# Reshaping a minibinder against a plant Agenet domain

The target was an Agenet domain-containing protein from the Pentapetalae, a group of flowering plants, and the sequence used may be just one domain of it. The site lay across several strands and their neighboring loops.

Target sequence: MAFKLNDLVEICKKEERFSGVYYTAILLAAVGRKRYLVRYENRFNEDGSRFLTEAVDSDEIRPSPPQPSGYNFAVAERVEAFVDFAWRVGTVIRKVDPNYYVKLDCNGKEHHCPFFKVRRHLEWQNGTWLSPATGSESSQENRSERGDQPEDPGN

Starting binder, 63 residues: NNDNIPDGDYEMLELFEYAGLTDRVLSYFEISEIAEFVRIYQSGLSAKEKVAAFKRMLAKKFQ

The two are predicted to dock like this:
């Protein structure tokens, strides 16, 4: 994985309070082994005069995720909602067309989100985008015989 | 002054620390100026000379 000057990236800091919280930033330089200087697009320094700049670890950086337009998210679907200047992992609780109520992992609160502030939840692992549900196919039911294949949506 | 910088190989972030280029201070530099820090780091200068050059850029930025 190679990052270049001016790449648009997302930062998820290792601290527990930032788990599932992604801030958009611009990559400015490699400043050490596995360390990069970034400038946030929507976090400000202490006096509010400039966007925050800091060194981050390479495992805190991901590329901007792919975002196909036109998604129709279902109740119980894992999404990311743009709330309080960051994309925050959560679960769709209710749909009020065209918008959503999303319960955020980071604070357990429901937020009313316009459709354009909700995106598919993806994880960046080893140079690859993964849907957390893609690698799992567990079924809670006996599958051969006479049962159908019910998949409770989890709602 | 940076007379206390031991000989050796340094990552750029370590030289930033010697030069006083904290995250807070770096927020005031434009992208082109960050590129100049990178060019200085990649030069054949000694660690002491690189820190001196960083300090000159810092002084120029804030008078």
């Amino acid at each position: 994985m190679a990052f270049k000057l001016n790449d648009l990236v997302e930062i998820c800091k290792k601290e527990e309070r930032f788990s599932g919280v992604y801030y958009t930033a611009i990559l400015l330089a490699a400043v050490g082994r596995k360390r990069y200087l970034v400038r946030y697009e929507n976090r400000f320094n202490e006096d509010g005069s400039r966007f925050l700049t800091e060194a981050v670890d390479s495992d805190e950086i991901r590329p901007s995720p792919p975002q196909p337009s036109g998604y129709n998210f279902a109740v119980a679907e894992r999404v990311e909602a743009f709330v309080d200047f960051a994309w925050r992992v959560g679960t769709v609780i209710r749909k009020v067309d065209p918008n959503y109520y999303v319960k955020l992992d980071c604070n357990g609160k429901e937020h009313h989100c316009p459709f354009f502030k909700v995106r598919r939840h993806l994880e960046w692992q080893n140079g690859t985008w993964l849907s957390p549900a893609t690698g799992s196919e567990s079924s809670q039911e006996n599958r051969s015989e006479r049962g159908d294949q019910p998949e409770d949506p989890g709602n | 002054n940076n007379d206390n910088i031991p000989d050796g190989d340094y990552e750029m972030l370590e030289l930033f620390e010697y030069a006083g280029l904290t995250d807070r201070v770096l927020s005031y530099f434009e992208i082109s100026e960050i590129a100049e820090f990178v060019r200085i780091y990649q030069s054949g200068l000694s660690a002491k000379e690189k820190v001196a050059a960083f300090k000159r850029m810092l002084a120029k930025k804030f008078q």

The structures and outcomes here were all computed, with each design judged at its predicted interface, and nothing was measured.

At the start, the binder's first helix lay against target Val31, its second ran past target Glu54, Leu37, Arg39 and Arg50, and its third met target Leu28. Every change was made in the binder, and each mutant was compared with the working design, the best found up to then.

## 1. Positions 11 and 27

The first mutant changed glutamate 11 to glutamine and serine 27 to threonine, and computed binding went down sharply. Gln11, in a loop, kept glutamate's contacts with target Gly32 and Arg33. In the second helix, Thr27 turned a glancing touch into hydrogen bonds with target Arg39, Arg50 and Thr53. These richer contacts did not explain the loss.

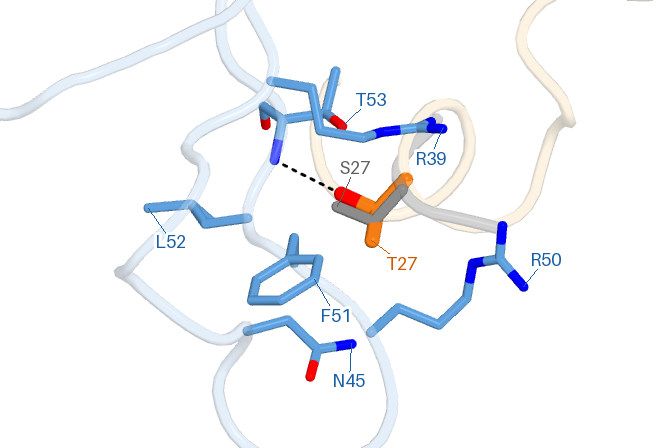
Serine 27 to threonine near target Arg39, Asn45, Arg50 and Thr53, with the old side chain gray, the new one orange and target residues blue. Only one of the repeated predictions is pictured each time, with dashes for its possible hydrogen bonds; the description keeps to bonds found in a majority of the models.

## 2. Positions 11 and 29

Changing glutamate 11 to tyrosine and phenylalanine 29 to leucine left computed binding about level. Tyr11 rested against target Gly32 and Arg33 but lost the hydrogen bond to the latter. Loop residue 29 still bonded to target Arg39 through its backbone, which may be why leucine could stand in. The starting design stayed.

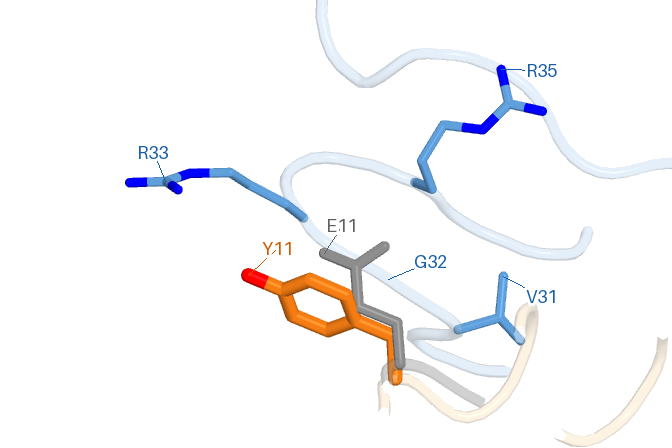
Glutamate 11 to tyrosine, beside target Val31, Gly32, Arg33 and Arg35.

## 3. Positions 13, 23 and 27

With leucine 13 to methionine, aspartate 23 to glutamine and serine 27 to tryptophan, the mutant was predicted to bind far more weakly. It could not be placed reliably on the target. Leu13 had lain against target Val31, Arg35 and Ala55, and Asp23 against Glu54. A bulky tryptophan may have crowded the target loop beside Ser27, though any of the changes could have contributed.

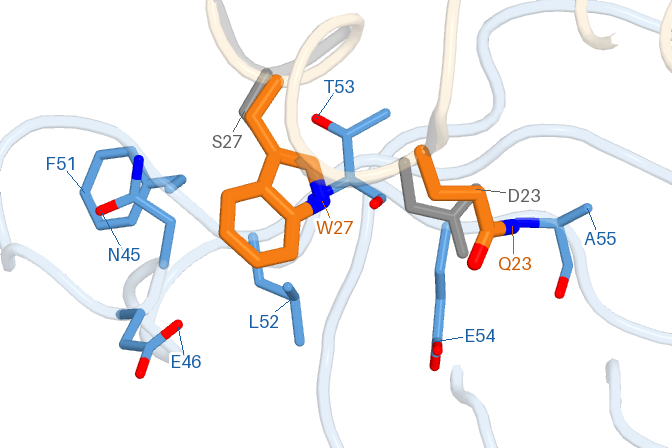
Serine 27 to tryptophan and aspartate 23 to glutamine, laid onto the earlier pose near target Asn45, Phe51, Thr53 and Glu54.

## 4. Positions 16 and 26

Computed binding fell steeply with phenylalanine 16 to aspartate and leucine 26 to phenylalanine. No dependable complex emerged. Phe16, in the first helix, had only grazed target Val31, while Leu26, in the second, had nestled against target Leu37 and bonded through its backbone to Arg39. Either a charge near this nonpolar patch or an oversized ring could have spoiled the fit.

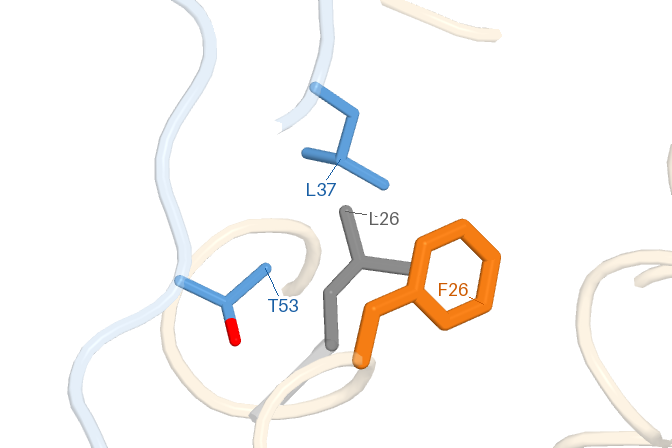
Leucine 26 to phenylalanine, laid onto the earlier pose beside target Leu37 and Thr53.

## 5. Positions 23 and 26

Next came aspartate 23 to histidine and leucine 26 to tyrosine, and again computed binding went far down. The binder's placement became uncertain. Histidine removed a negative charge next to target Glu54, which should ease repulsion, so suspicion fell more on a second aromatic ring in leucine's place against target Leu37.

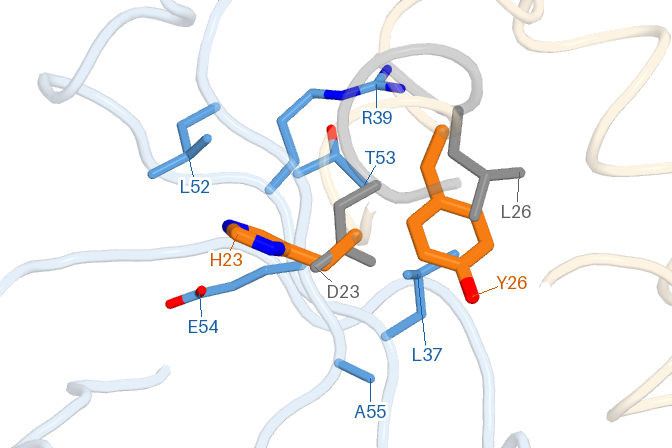
Aspartate 23 to histidine and leucine 26 to tyrosine, laid onto the earlier pose near target Leu37, Arg39, Glu54 and Ala55.

## 6. Positions 16 and 27

The mutant with phenylalanine 16 to tryptophan and serine 27 to asparagine was predicted to bind more weakly. Trp16 reached target Val31 and Leu37, and Asn27 hydrogen-bonded with target Arg50 and Thr53. But binder Leu26 lost its hold on target Leu37 and Arg39, suggesting that the new contacts displaced more useful ones.

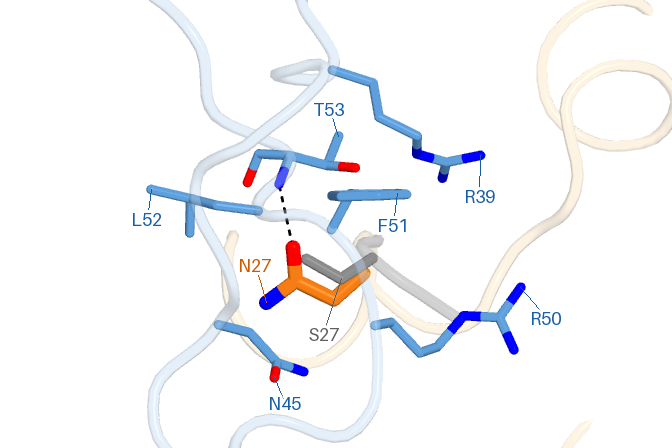
Serine 27 to asparagine, among target Arg39, Asn45, Arg50, Leu52 and Thr53.

## 7. Positions 11, 13 and 23

This mutant combined glutamate 11 to aspartate, leucine 13 to methionine and aspartate 23 to glutamate, and computed binding went up. Asp11 kept only the contact with target Gly32, and Met13 only those with Val31, while binder Ile34 left target Leu37. The longer Glu23, however, hydrogen-bonded to the backbone of target Ala55. That reach was a plausible source of the gain, though it was not tested alone. All three changes entered the working design.

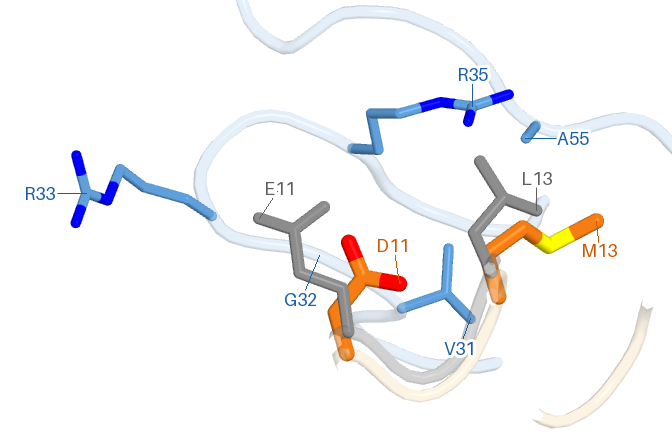
Leucine 13 to methionine and glutamate 11 to aspartate, near target Val31, Gly32, Arg33, Arg35 and Ala55.

## 8. Positions 23, 28 and 38

Glutamate 23 to aspartate, tyrosine 28 to phenylalanine and valine 38 to alanine together sent computed binding far down. The model settled on no clear arrangement. Glu23 had bonded to target Ala55 and Tyr28, in the second helix, to target Ser49, so a shorter acid and a missing hydroxyl put both links at risk. Val38, in the third helix, had only brushed target Ala29.

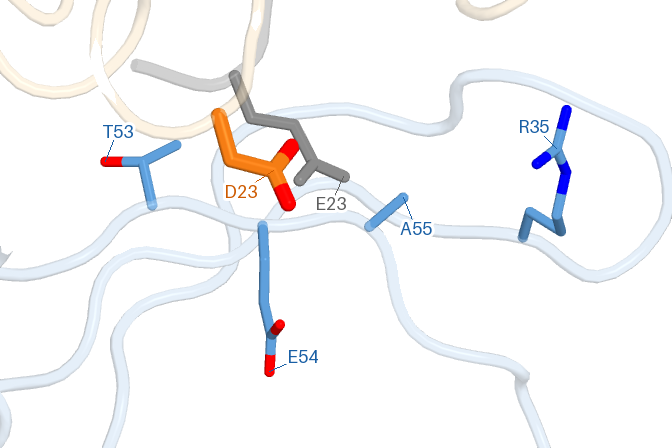
Glutamate 23 to aspartate, beside target Arg35, Thr53, Glu54 and Ala55.

## 9. Positions 28 and 31

After tyrosine 28 to aspartate and isoleucine 31 to arginine, the binder was predicted to bind much more weakly. Asp28 formed a salt bridge with target Arg50 but lost the bond to Ser49. In the third helix, Arg31 pressed against target Ile26 and Leu28, where isoleucine had made only light contact. An exposed salt bridge may have been poor payment for losing a ring and putting charge on a nonpolar surface.

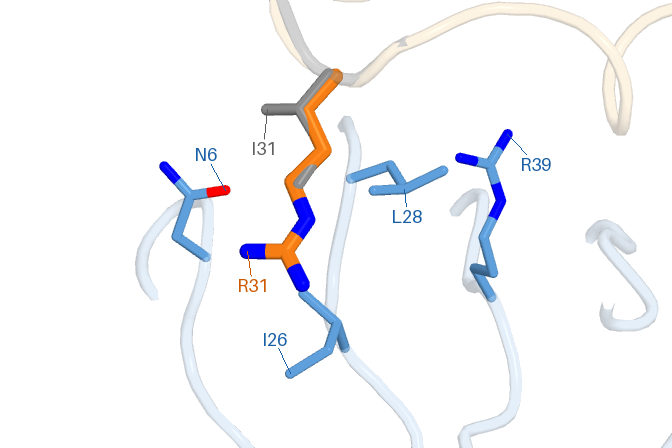
Isoleucine 31 to arginine, near target Asn6, Ile26, Leu28 and Arg39.

## 10. Positions 23 and 38

A large drop in computed binding followed glutamate 23 to serine and valine 38 to tryptophan. No trustworthy pose remained. Serine was probably too short to reach target Ala55 as glutamate had, and tryptophan may have been too large beside target Ala29.

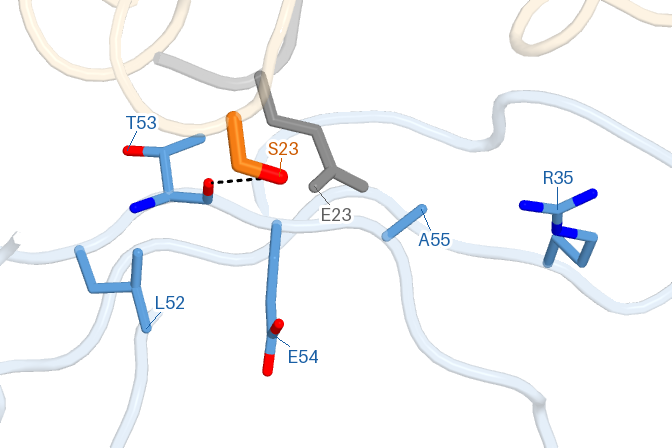
Glutamate 23 to serine, near target Arg35, Thr53, Glu54 and Ala55.

## 11. Positions 11, 26 and 31

Changing aspartate 11 to glutamate, leucine 26 to methionine and isoleucine 31 to serine lowered computed binding greatly. The docking became unreliable. Glutamate had already sat beside target Gly32 in the starting design, so the likelier causes were losing leucine's branched shape against target Leu37 or isoleucine's nonpolar bulk near target Leu28.

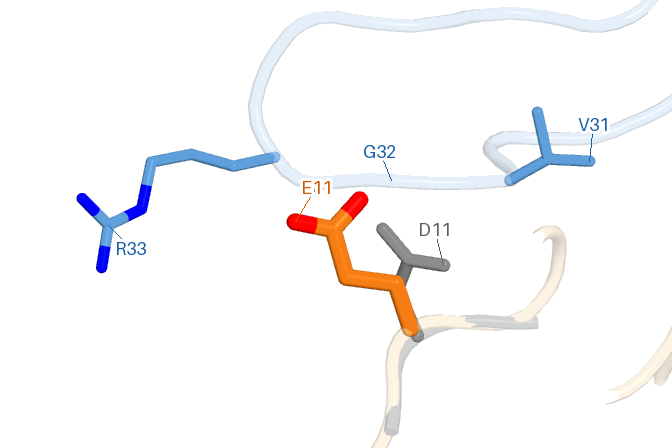
Aspartate 11 to glutamate, laid onto the earlier pose beside target Val31, Gly32 and Arg33.

## 12. Positions 5 and 38

With isoleucine 5 to leucine and valine 38 to threonine, the mutant was predicted to bind more tightly. Loop residue 5 made no lasting target contact before or after, and Thr38 skimmed target Ala29 as valine had. Binder Ile34 regained target Leu37, hinting at a small resettling of the third helix, but the changed residues' own contacts offered no explanation. This became the working design.

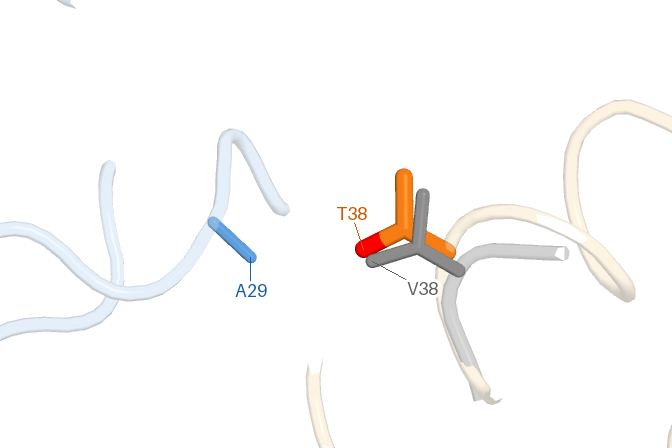
Valine 38 to threonine, next to target Ala29.

## 13. Positions 23 and 35

Computed binding went down heavily with glutamate 23 to serine and alanine 35 to leucine. Ser23 bonded to the backbone of target Thr53, giving up Glu54 and Ala55. Leu35, in the third helix, made fuller contact with target Leu5. Meanwhile binder Arg24 lost a salt bridge to target Asp47, and binder Ser27 a bond to target Arg50, suggesting that the second helix had shifted unfavorably.

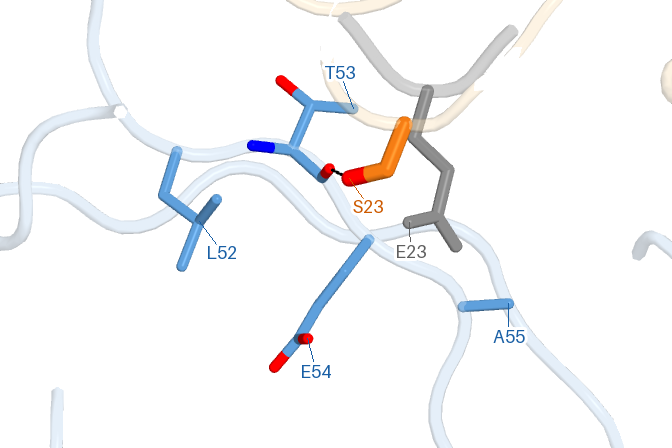
Glutamate 23 to serine, beside target Leu52, Thr53, Glu54 and Ala55.

## 14. Positions 11 and 24

The pairing of aspartate 11 to threonine and arginine 24 to glutamate was predicted to bind far more weakly. The complex could not be modelled with confidence. Asp11 had touched target Gly32, and Arg24, in the second helix, had paired with target Asp47. Reversing that charge presumably turned attraction into repulsion.

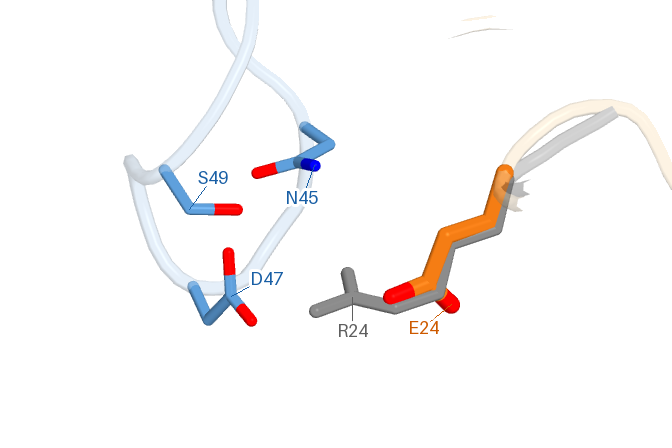
Arginine 24 to glutamate, laid onto the earlier pose near target Asn45, Asp47 and Ser49.

## 15. Positions 11 and 24

Aspartate 11 to threonine, this time with arginine 24 to lysine, left computed binding essentially unchanged. Thr11 still touched target Gly32, while Lys24 held no steady contact. The salt bridge to target Asp47 thus looked dispensable, and since only residue 24 differed from the previous mutant, glutamate there accounted for that loss. The working design stayed as it was.

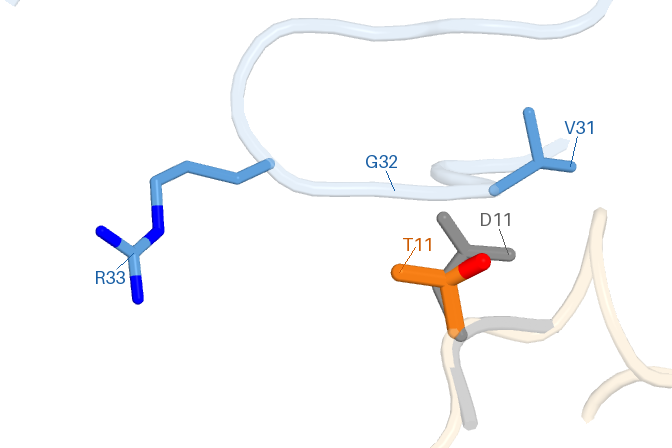
Aspartate 11 to threonine, beside target Val31, Gly32 and Arg33.

## 16. Positions 12 and 29

Methionine 12 to phenylalanine and phenylalanine 29 to isoleucine brought computed binding far down. No convincing binding mode was found. Met12 had lain against target Val31 with their backbones hydrogen-bonded, and Phe29's backbone had bonded to target Arg39. A rigid ring at 12, or branching close to the backbone at 29, may have disturbed those bonds.

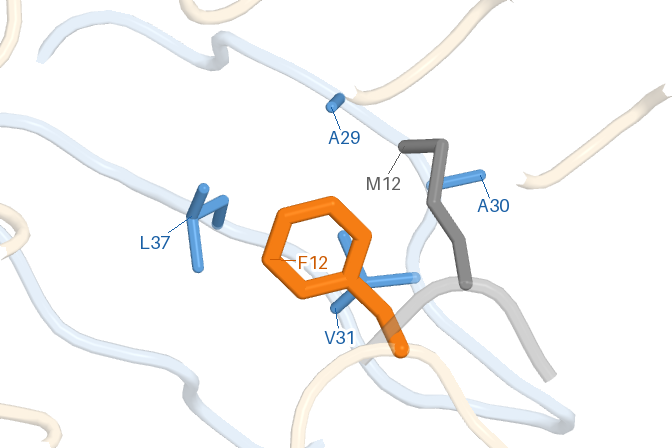
Methionine 12 to phenylalanine, near target Ala29, Ala30, Val31 and Leu37.

## 17. Positions 13 and 24

For methionine 13 to tryptophan and arginine 24 to histidine, computed binding went up. Trp13 kept the backbone bond to target Val31 and spread beyond it onto Arg35, Leu37 and Ala55. His24 gave up the salt bridge and only grazed target Asn45 and Asp47. The broad ring covering a largely nonpolar strand surface was the likelier benefit, and both changes joined the working design.

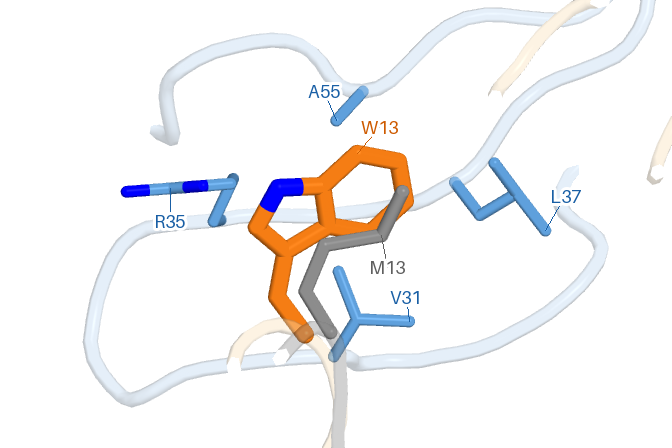
Methionine 13 to tryptophan, against target Val31, Arg35, Leu37 and Ala55.

## 18. Positions 11, 23 and 30

The mutant carrying aspartate 11 to arginine, glutamate 23 to arginine and glutamate 30 to lysine was predicted to bind much more weakly. Its position on the target was left unresolved. Arg23 might have attracted target Glu54, but could not accept glutamate's hydrogen bond from Ala55. Lysine replaced loop residue 30's salt bridge to target Arg50 with a like charge, and Arg11 added another near target Arg33.

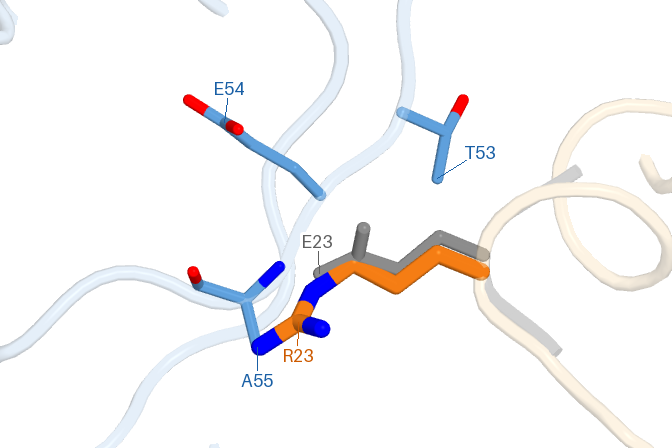
Glutamate 23 to arginine, laid onto the earlier pose beside target Thr53, Glu54 and Ala55.

## 19. Positions 28 and 29

With tyrosine 28 to lysine and phenylalanine 29 to serine, computed binding dropped a long way. The prediction gave no firm pose. Lysine put a positive charge where tyrosine had lain against target Arg50 and bonded to Ser49, and serine removed bulk that may have steadied the loop facing target Arg39.

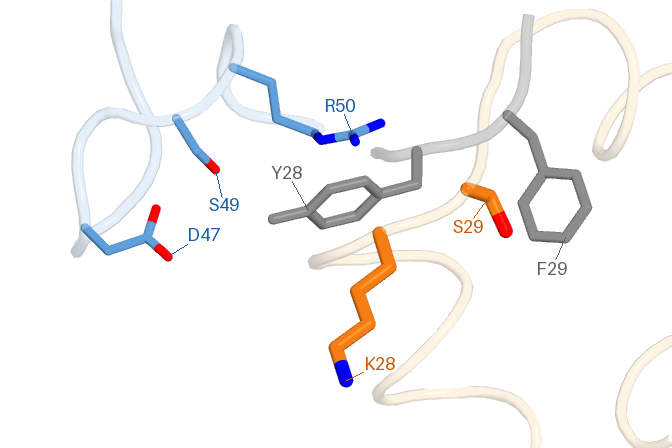
Tyrosine 28 to lysine and phenylalanine 29 to serine, near target Asp47, Ser49 and Arg50.

## What the target favored

The best design was mutant 17, carrying Leu5, Asp11, Trp13, Glu23, His24 and Thr38. It had a confidently modelled interface and was predicted to bind far more tightly than the start.

Final binder: NNDNLPDGDYDMWELFEYAGLTEHVLSYFEISEIAEFTRIYQSGLSAKEKVAAFKRMLAKKFQ

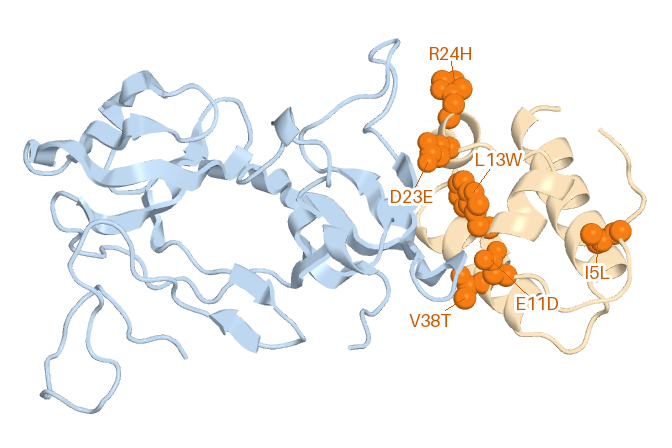
The whole final complex, with the target pale blue, the binder pale orange and side chains that differ from the start as orange spheres.

Because changes came in groups, most single-position lessons remained inferences. On the nonpolar strands, the predictions favored binder Met12 and a broad Trp13, both backbone-bonded to target Val31, with Leu26 against target Leu37 and Ile31 and Ile34 over target Leu28. On the polar side, they favored an acid at 23 long enough to reach the backbone of target Ala55, a small Ser27, Tyr28 bonding to target Ser49, and Glu30 paired with target Arg50. Phenylalanine or leucine served at 29, whose backbone met target Arg39, and position 11 accepted varied side chains.

The predictions argued against a negative charge at 24 near target Asp47, positive charges facing target Arg50, and charged or polar residues at 31. Every mutant that replaced Leu26 or Tyr28, or enlarged Ser27, lost computed binding, even when it gained new contacts.